# Fitting an antibody to an acidic, loop-rich surface

Aspartate and glutamate are awkward to bind: they are comfortable in water, and an antibody that covers them must replace the hydrogen bonds they give up. Our site, on a DUF2185 domain-containing protein from Nocardioides bruguierae, is rich in both, with hydrophobic side chains scattered among its loops and strands.

Target sequence: MDEEHGAETDPRTDPRTGAGLGVSVSRRVHEGERPGYVVRDEPLGPHDSGWQLLVGDETPAELDDPFAIAVLPLAEVARRWPALAAVLRDGPLGGEWVRDAASGRYVPRPGEA

Starting antibody Fv: VH: EVQLVESGGGLIQPGGSLRLSCVVSGFTFRLSLMSWIRQAPGKGLEWVSVILAGGSTKYADSVKGRFTISRDSSQNTLYLQMNSLRAEDTAVYYCARKHLGIMAWGQGTLVTVSS VL: DIQMTQSPSPLSASVGDRVTITCQASQDISNDLNWYQQKPGKAPKLLIHDASYLQAGVPSRFSGSGSGTDFTFTISSLQPEDIATYYCQQIYTTKYTFGGGTKVEIK

Numbering runs sequentially along each chain. Every structure and binding outcome here is computed, and none is measured. Each candidate makes one substitution in the running best, initially the starting antibody.

## Arginine in place of light-chain Thr93

Problem: Thr93, in CDR-L3, grazes target Glu3 and Glu4. Does arginine sacrifice binding strength?

Solution: No, predicted strength is preserved. Arginine finds no lasting partner despite the nearby acids, though heavy-chain Ala104 now meets target Leu44. The running best stays.

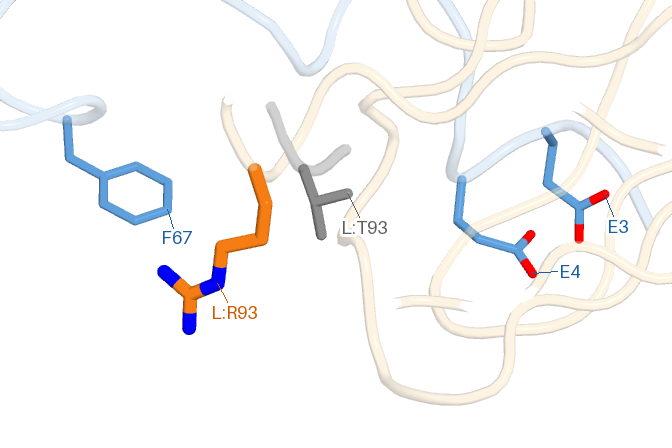
Arginine (new, orange) in place of light-chain Thr93 (old, gray), with target Glu3, Glu4 and Phe67 in blue. Here and below, any dashes link polar atoms that lie close in one sampled model; some don't hold up in repeat predictions, and the text doesn't count them.

## Histidine in place of light-chain Tyr92

Problem: Tyr92 rests against target His5 and shares a backbone hydrogen bond with Gly6. Does histidine improve or worsen binding?

Solution: Neither; the prediction looks neutral, and we keep tyrosine. Histidine holds neither contact, suggesting that this grip on the target's N-terminus contributes little.

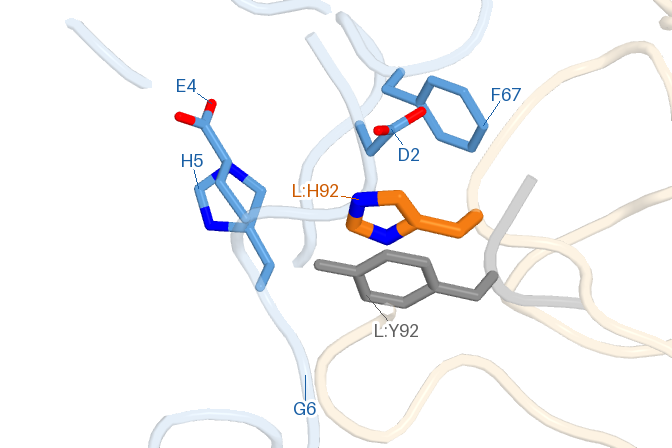
Histidine in place of light-chain Tyr92, with target His5 and Gly6.

## Arginine in place of heavy-chain Gly26

Problem: Gly26, in CDR-H1, hydrogen-bonds backbone to backbone with target Glu42. What's arginine likely to do to binding?

Solution: Likely diminish it, by the prediction, so glycine stays. Arginine only brushes target Asp41, and both the Gly26 bond and a hydrogen bond from heavy-chain Thr28 to Asp41 disappear. New contacts at heavy-chain Val2 and Leu31 do not compensate. The loop may need a backbone shape that comes easily only to glycine.

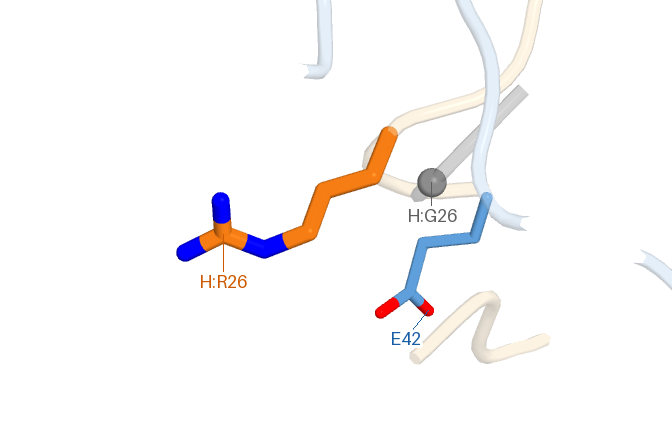
Arginine in place of heavy-chain Gly26, with target Glu42.

## Tyrosine in place of heavy-chain Arg97

Problem: Arg97, in CDR-H3, forms a salt bridge with target Asp41 and leans on Leu44. Could tyrosine boost affinity?

Solution: No, predicted binding falls sharply, and we keep arginine. Tyrosine still reaches Leu44, but the salt bridge is gone, as is light-chain Gln55's hydrogen bond to the Leu44 backbone. Asp41 probably needs its positive partner.

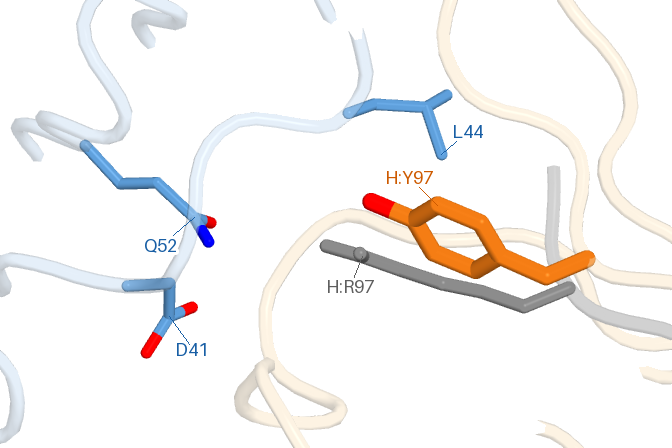
Tyrosine in place of heavy-chain Arg97, with target Asp41 and Leu44.

## Tyrosine in place of heavy-chain Phe27

Problem: Phe27, in CDR-H1, lies against target Asp41. Tighter or looser binding with tyrosine?

Solution: Much looser, as modelled, so phenylalanine stays. The candidate has no reliable binding arrangement, leaving no contacts to explain why. Perhaps the added hydroxyl lacks room or a hydrogen-bond partner beneath the loop.

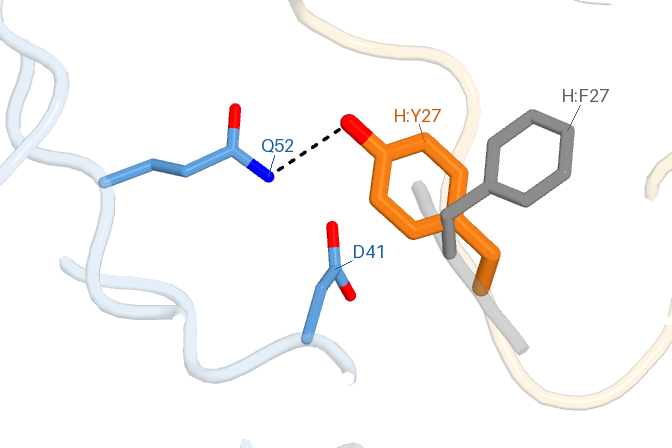
Tyrosine in place of heavy-chain Phe27, with target Asp41 and Gln52.

## Asparagine in place of light-chain Asp50

Problem: Asp50, in CDR-L2, has no consistent contact with the target. Does neutral asparagine sacrifice binding strength?

Solution: No, computed strength is preserved. Asparagine is equally unengaged, with only small contact changes elsewhere, so the charge seems unimportant in this design. Aspartate stays.

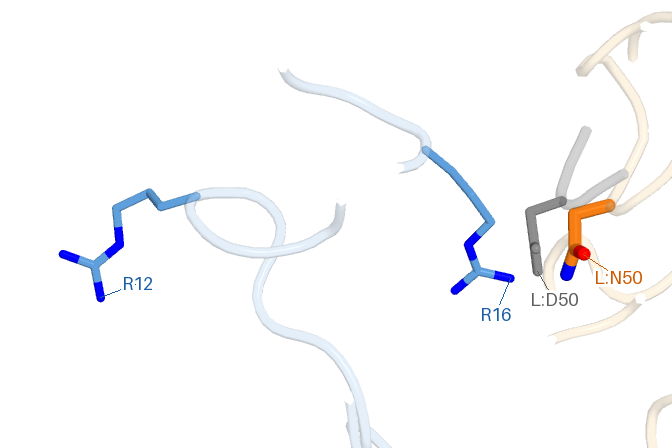
Asparagine in place of light-chain Asp50, with target Arg12 and Arg16.

## Valine in place of heavy-chain Gly55

Problem: The backbone of Gly55, in CDR-H2, hydrogen-bonds to target Asp64, as do those of its neighbors Gly54 and Ser56. Does valine improve or worsen binding?

Solution: It worsens predicted binding severely and is dropped. No dependable pose emerges. Branched valine tolerates few backbone angles, so it plausibly distorts the turn that cradles Asp64.

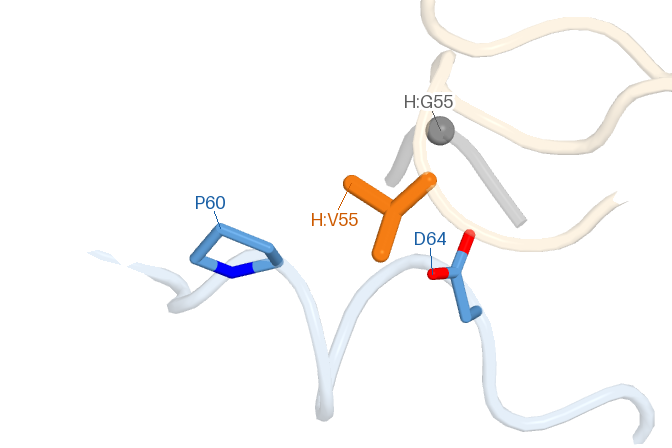
Valine in place of heavy-chain Gly55, overlaid on the earlier design's pose, with target Pro60 and Asp64.

## Aspartate in place of heavy-chain Leu52

Problem: Leu52, also in CDR-H2, sits against target Asp64. What's aspartate likely to do to binding?

Solution: Likely diminish it greatly: the prediction cannot place this candidate with confidence, and leucine stays. Trading a hydrophobic cover for a negative charge beside Asp64 probably brings repulsion.

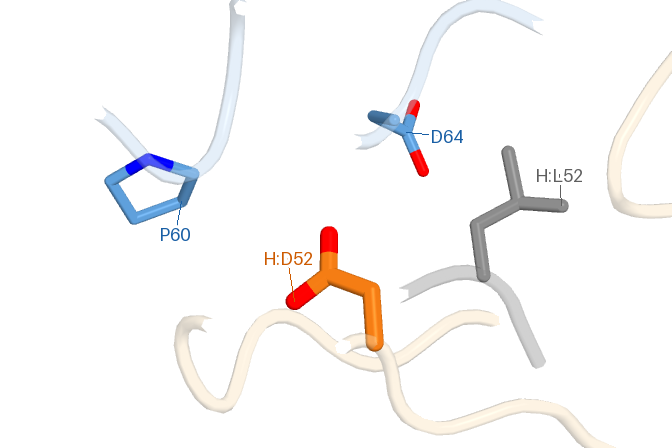
Aspartate in place of heavy-chain Leu52, with target Pro60 and Asp64.

## Glutamate in place of light-chain Asp50

Problem: Asp50 has no regular partner in the running best. Could the longer glutamate boost affinity?

Solution: No, predicted binding stays level, and we keep aspartate. Glutamate does form a salt bridge with target Arg16, but the pairing may only just repay the water both charges shed.

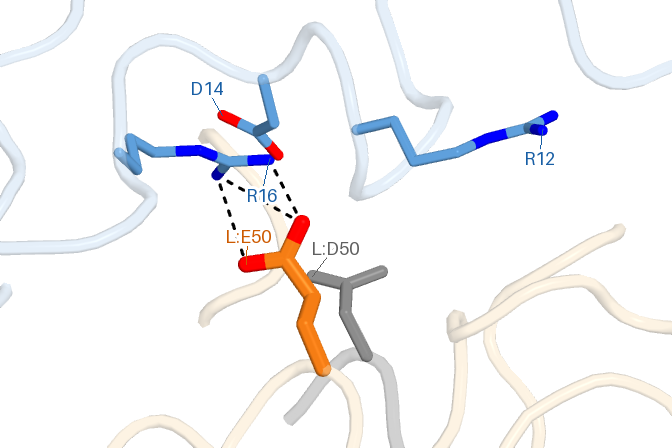
Glutamate in place of light-chain Asp50, with target Arg12, Asp14 and Arg16.

## Arginine in place of light-chain Asn31

Problem: Asn31, in CDR-L1, makes no sustained target contact. Tighter or looser binding with arginine?

Solution: Neither, really, in the prediction. Arginine also goes unpartnered, so merely adding positive charge near an acidic target appears insufficient. Asparagine stays.

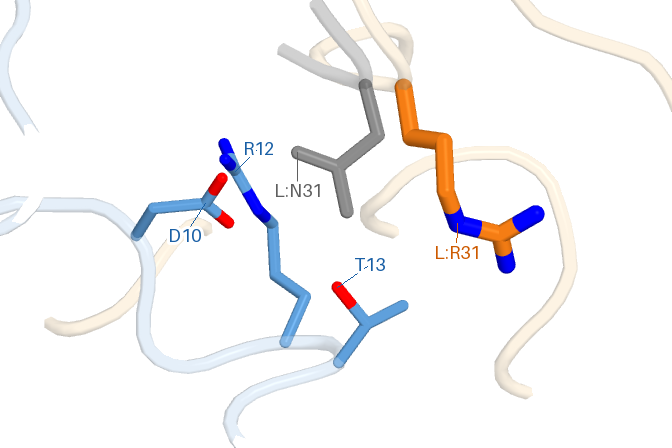
Arginine in place of light-chain Asn31, with target Asp10, Arg12 and Thr13.

## Histidine in place of light-chain Lys95

Problem: Lys95, in CDR-L3, skims target Asp2 and Glu3. Does histidine sacrifice binding strength?

Solution: No, modelled strength is preserved. Histidine keeps no firm contact, suggesting that lysine's glancing ones are worth little. The running best is unchanged.

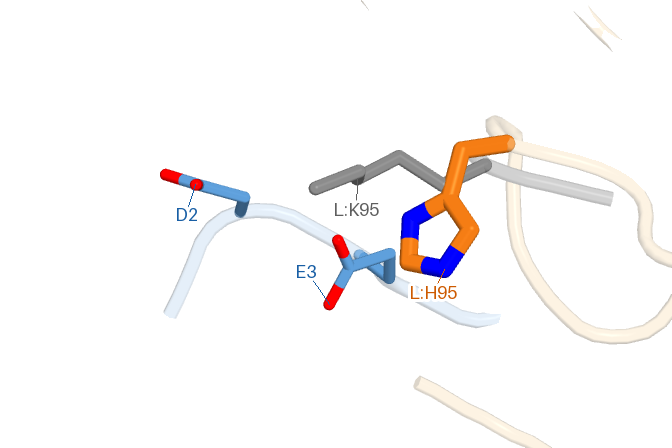
Histidine in place of light-chain Lys95, with target Asp2 and Glu3.

## Methionine in place of heavy-chain Ile102

Problem: Ile102, in CDR-H3, nestles against target Leu44. Does methionine improve or worsen binding?

Solution: It improves predicted binding, and this candidate becomes the running best. Methionine keeps the Leu44 contact, while heavy-chain Ala104, Thr28 and Leu31 newly meet target Leu44, Val39 and Tyr37, respectively. Its flexible, unbranched side chain may let the interface settle, although the Ala104 and Thr28 contacts also appear in neutral candidates and cannot individually explain the gain.

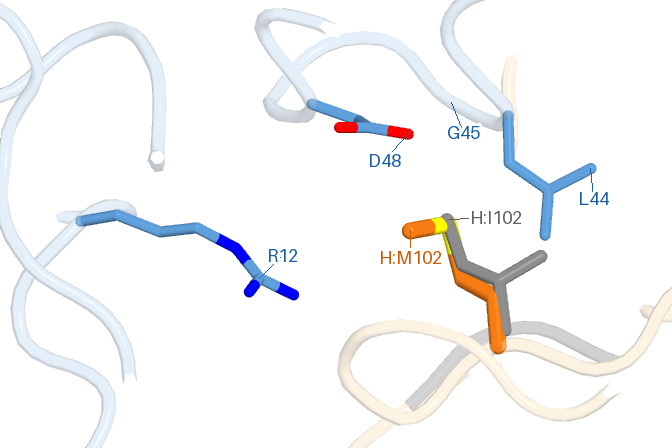
Methionine in place of heavy-chain Ile102, with target Leu44, Gly45 and Asp48.

## Asparagine in place of light-chain Asp32

Problem: Asp32, in CDR-L1, has no stable partner on the target. What's asparagine likely to do to binding?

Solution: Likely nothing, says the prediction, so aspartate stays. Asparagine just grazes target Thr9, and heavy-chain Leu31 slips off Tyr37. Neither change seems to matter much.

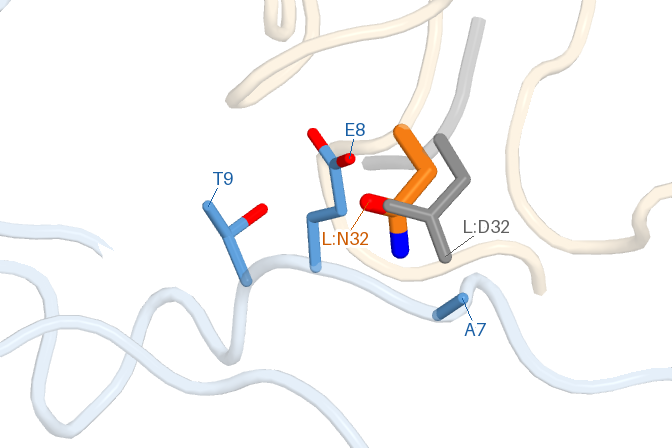
Asparagine in place of light-chain Asp32, with target Ala7, Glu8 and Thr9.

## Tyrosine in place of heavy-chain Leu52

Problem: Leu52 still lies against target Asp64. Could tyrosine boost affinity?

Solution: Yes, it boosts predicted binding, and we carry it forward with Met102. Tyrosine keeps the Asp64 contact and reaches target Glu4, while heavy-chain Met102 gains Gly45. The Glu4 contact does not persist in later models, so the likelier benefit is a broad, uncharged ring covering Asp64.

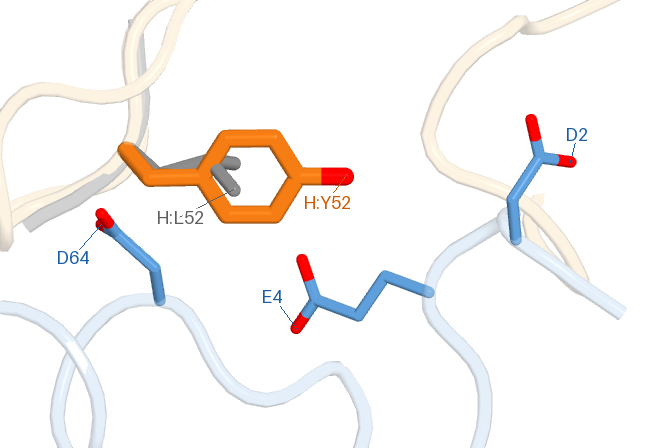
Tyrosine in place of heavy-chain Leu52, with target Glu4 and Asp64.

## Methionine in place of heavy-chain Leu100

Problem: Leu100, in CDR-H3, touches target Ser24, Asp48 and Val71, and its backbone now hydrogen-bonds to Glu8 and Arg16. Tighter or looser binding with methionine?

Solution: Tighter, as modelled, and Met100 joins the running best. Methionine retains Asp48, Val71 and the Arg16 bond, trades Ser24 for Gly22, and loses the Glu8 bond. The contacts alone do not explain the improvement; a longer, more pliable side chain may simply fit this patch better.

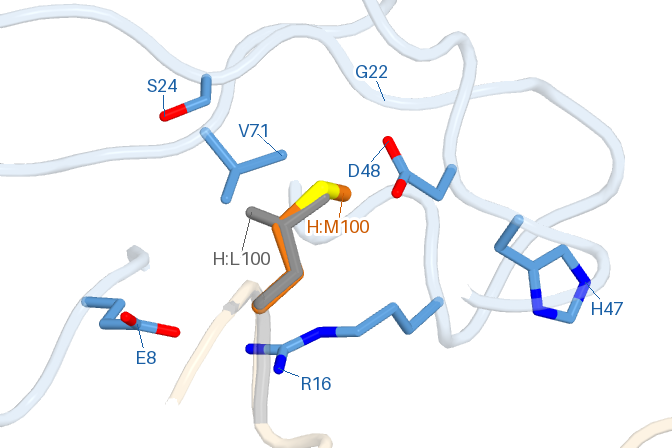
Methionine in place of heavy-chain Leu100, with target Gly22, Ser24, Asp48 and Val71.

## Threonine in place of heavy-chain Leu31

Problem: Leu31, in CDR-H1, makes a hydrophobic contact with target Leu54. Does threonine sacrifice binding strength?

Solution: Yes, a great deal of predicted strength is lost, so leucine stays. Threonine hydrogen-bonds to target Gln52 but leaves Leu54. Heavy-chain Arg30 also comes near the like-charged target Arg109, and light-chain Tyr53 loses its bond to the Arg16 backbone. A polar contact is apparently a poor exchange for leucine against leucine.

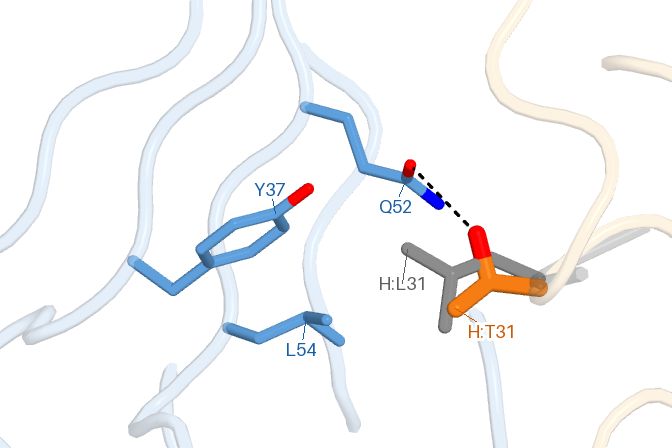
Threonine in place of heavy-chain Leu31, with target Tyr37, Gln52 and Leu54.

## Asparagine in place of light-chain Tyr53

Problem: Tyr53, in CDR-L2, rests on target Arg16 and hydrogen-bonds to the backbones of Arg16 and Thr17. Does asparagine improve or worsen binding?

Solution: Neither; it looks neutral in the prediction, and tyrosine stays. Asparagine only brushes target Arg12 and His47, and a salt bridge that light-chain Asp50 has by now formed with Arg16 disappears too. These contacts look attractive but seem dispensable.

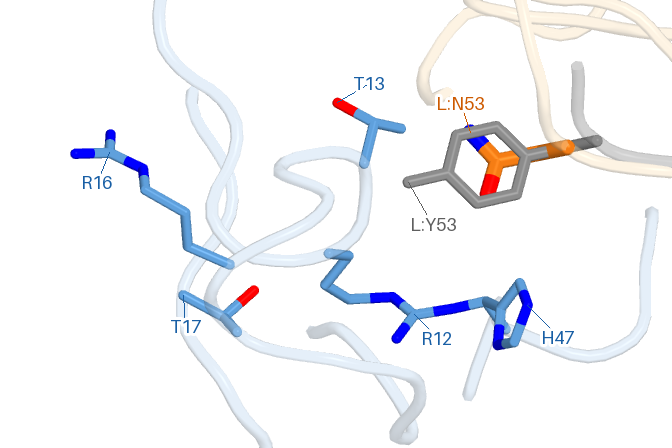
Asparagine in place of light-chain Tyr53, with target Arg16, Thr17 and His47.

## Valine in place of heavy-chain Tyr52

Problem: Tyr52 presses against target Asp64. What's valine likely to do to binding?

Solution: Likely diminish it sharply, by the prediction, so we keep tyrosine. Valine still touches Asp64, but the antibody shifts. Light-chain Asp50 and Tyr53 lose target Arg16, and like charges approach: heavy-chain Arg30 to target Arg109, and light-chain Asp50 to target Asp10. Taken with leucine, aspartate and tyrosine, this suggests that the position needs an uncharged side chain with more reach than valine.

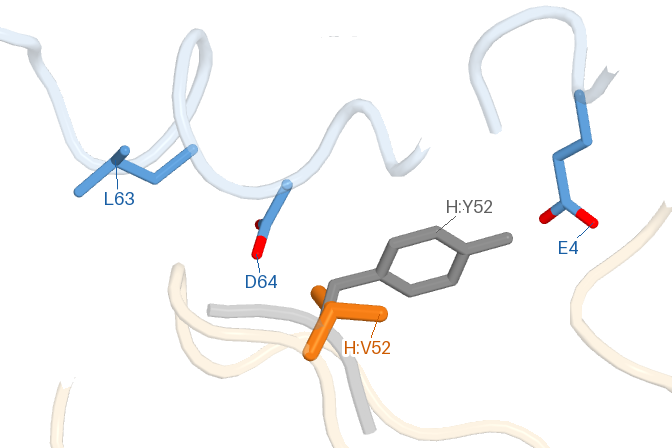
Valine in place of heavy-chain Tyr52, with target Glu4, Leu63 and Asp64.

## The resulting antibody

The best design carries methionine in place of Ile102, tyrosine in place of Leu52 and methionine in place of Leu100, all in the heavy chain. Its interface is confidently modelled, and its predicted binding is far better than the starting antibody's.

Final sequence: VH: EVQLVESGGGLIQPGGSLRLSCVVSGFTFRLSLMSWIRQAPGKGLEWVSVIYAGGSTKYADSVKGRFTISRDSSQNTLYLQMNSLRAEDTAVYYCARKHMGMMAWGQGTLVTVSS VL: DIQMTQSPSPLSASVGDRVTITCQASQDISNDLNWYQQKPGKAPKLLIHDASYLQAGVPSRFSGSGSGTDFTFTISSLQPEDIATYYCQQIYTTKYTFGGGTKVEIK

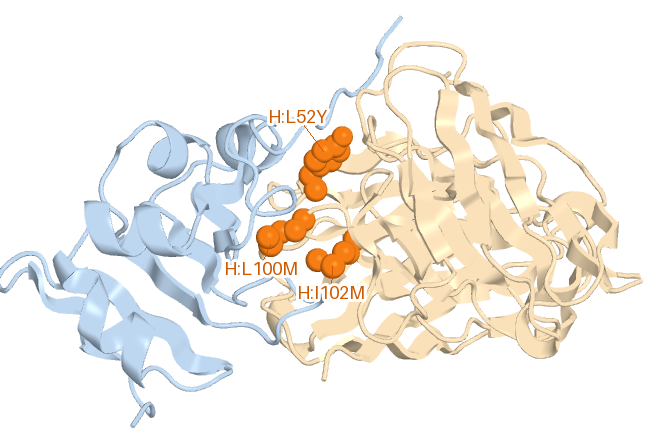
The whole final complex, with the target pale blue, the antibody pale orange and the substituted side chains as orange spheres.

## What this target wants

The predictions favor a heavy chain that holds the target's acids precisely. Around target Asp41 and Glu42, that means positive Arg97, flexible Gly26, the plain ring of Phe27 and hydrogen bonds from Thr28. At target Asp64, it means the Gly54–Ser56 turn with a large, uncharged side chain at heavy-chain position 52, tyrosine being the best tried.

Elsewhere they favor hydrophobic fit: heavy-chain Leu31 on target Leu54, Met102 on Leu44 and Gly45, and Met100 against Gly22, Asp48 and Val71. The light-chain positions tried are tolerant, and neither extra arginines nor an added salt bridge brings a predicted gain.

In the heavy chain, the predictions argue against bulky replacements for Gly26 or Gly55, a hydroxyl on Phe27, removing Arg97's charge, a small polar residue at position 31, and an acidic or short side chain at position 52.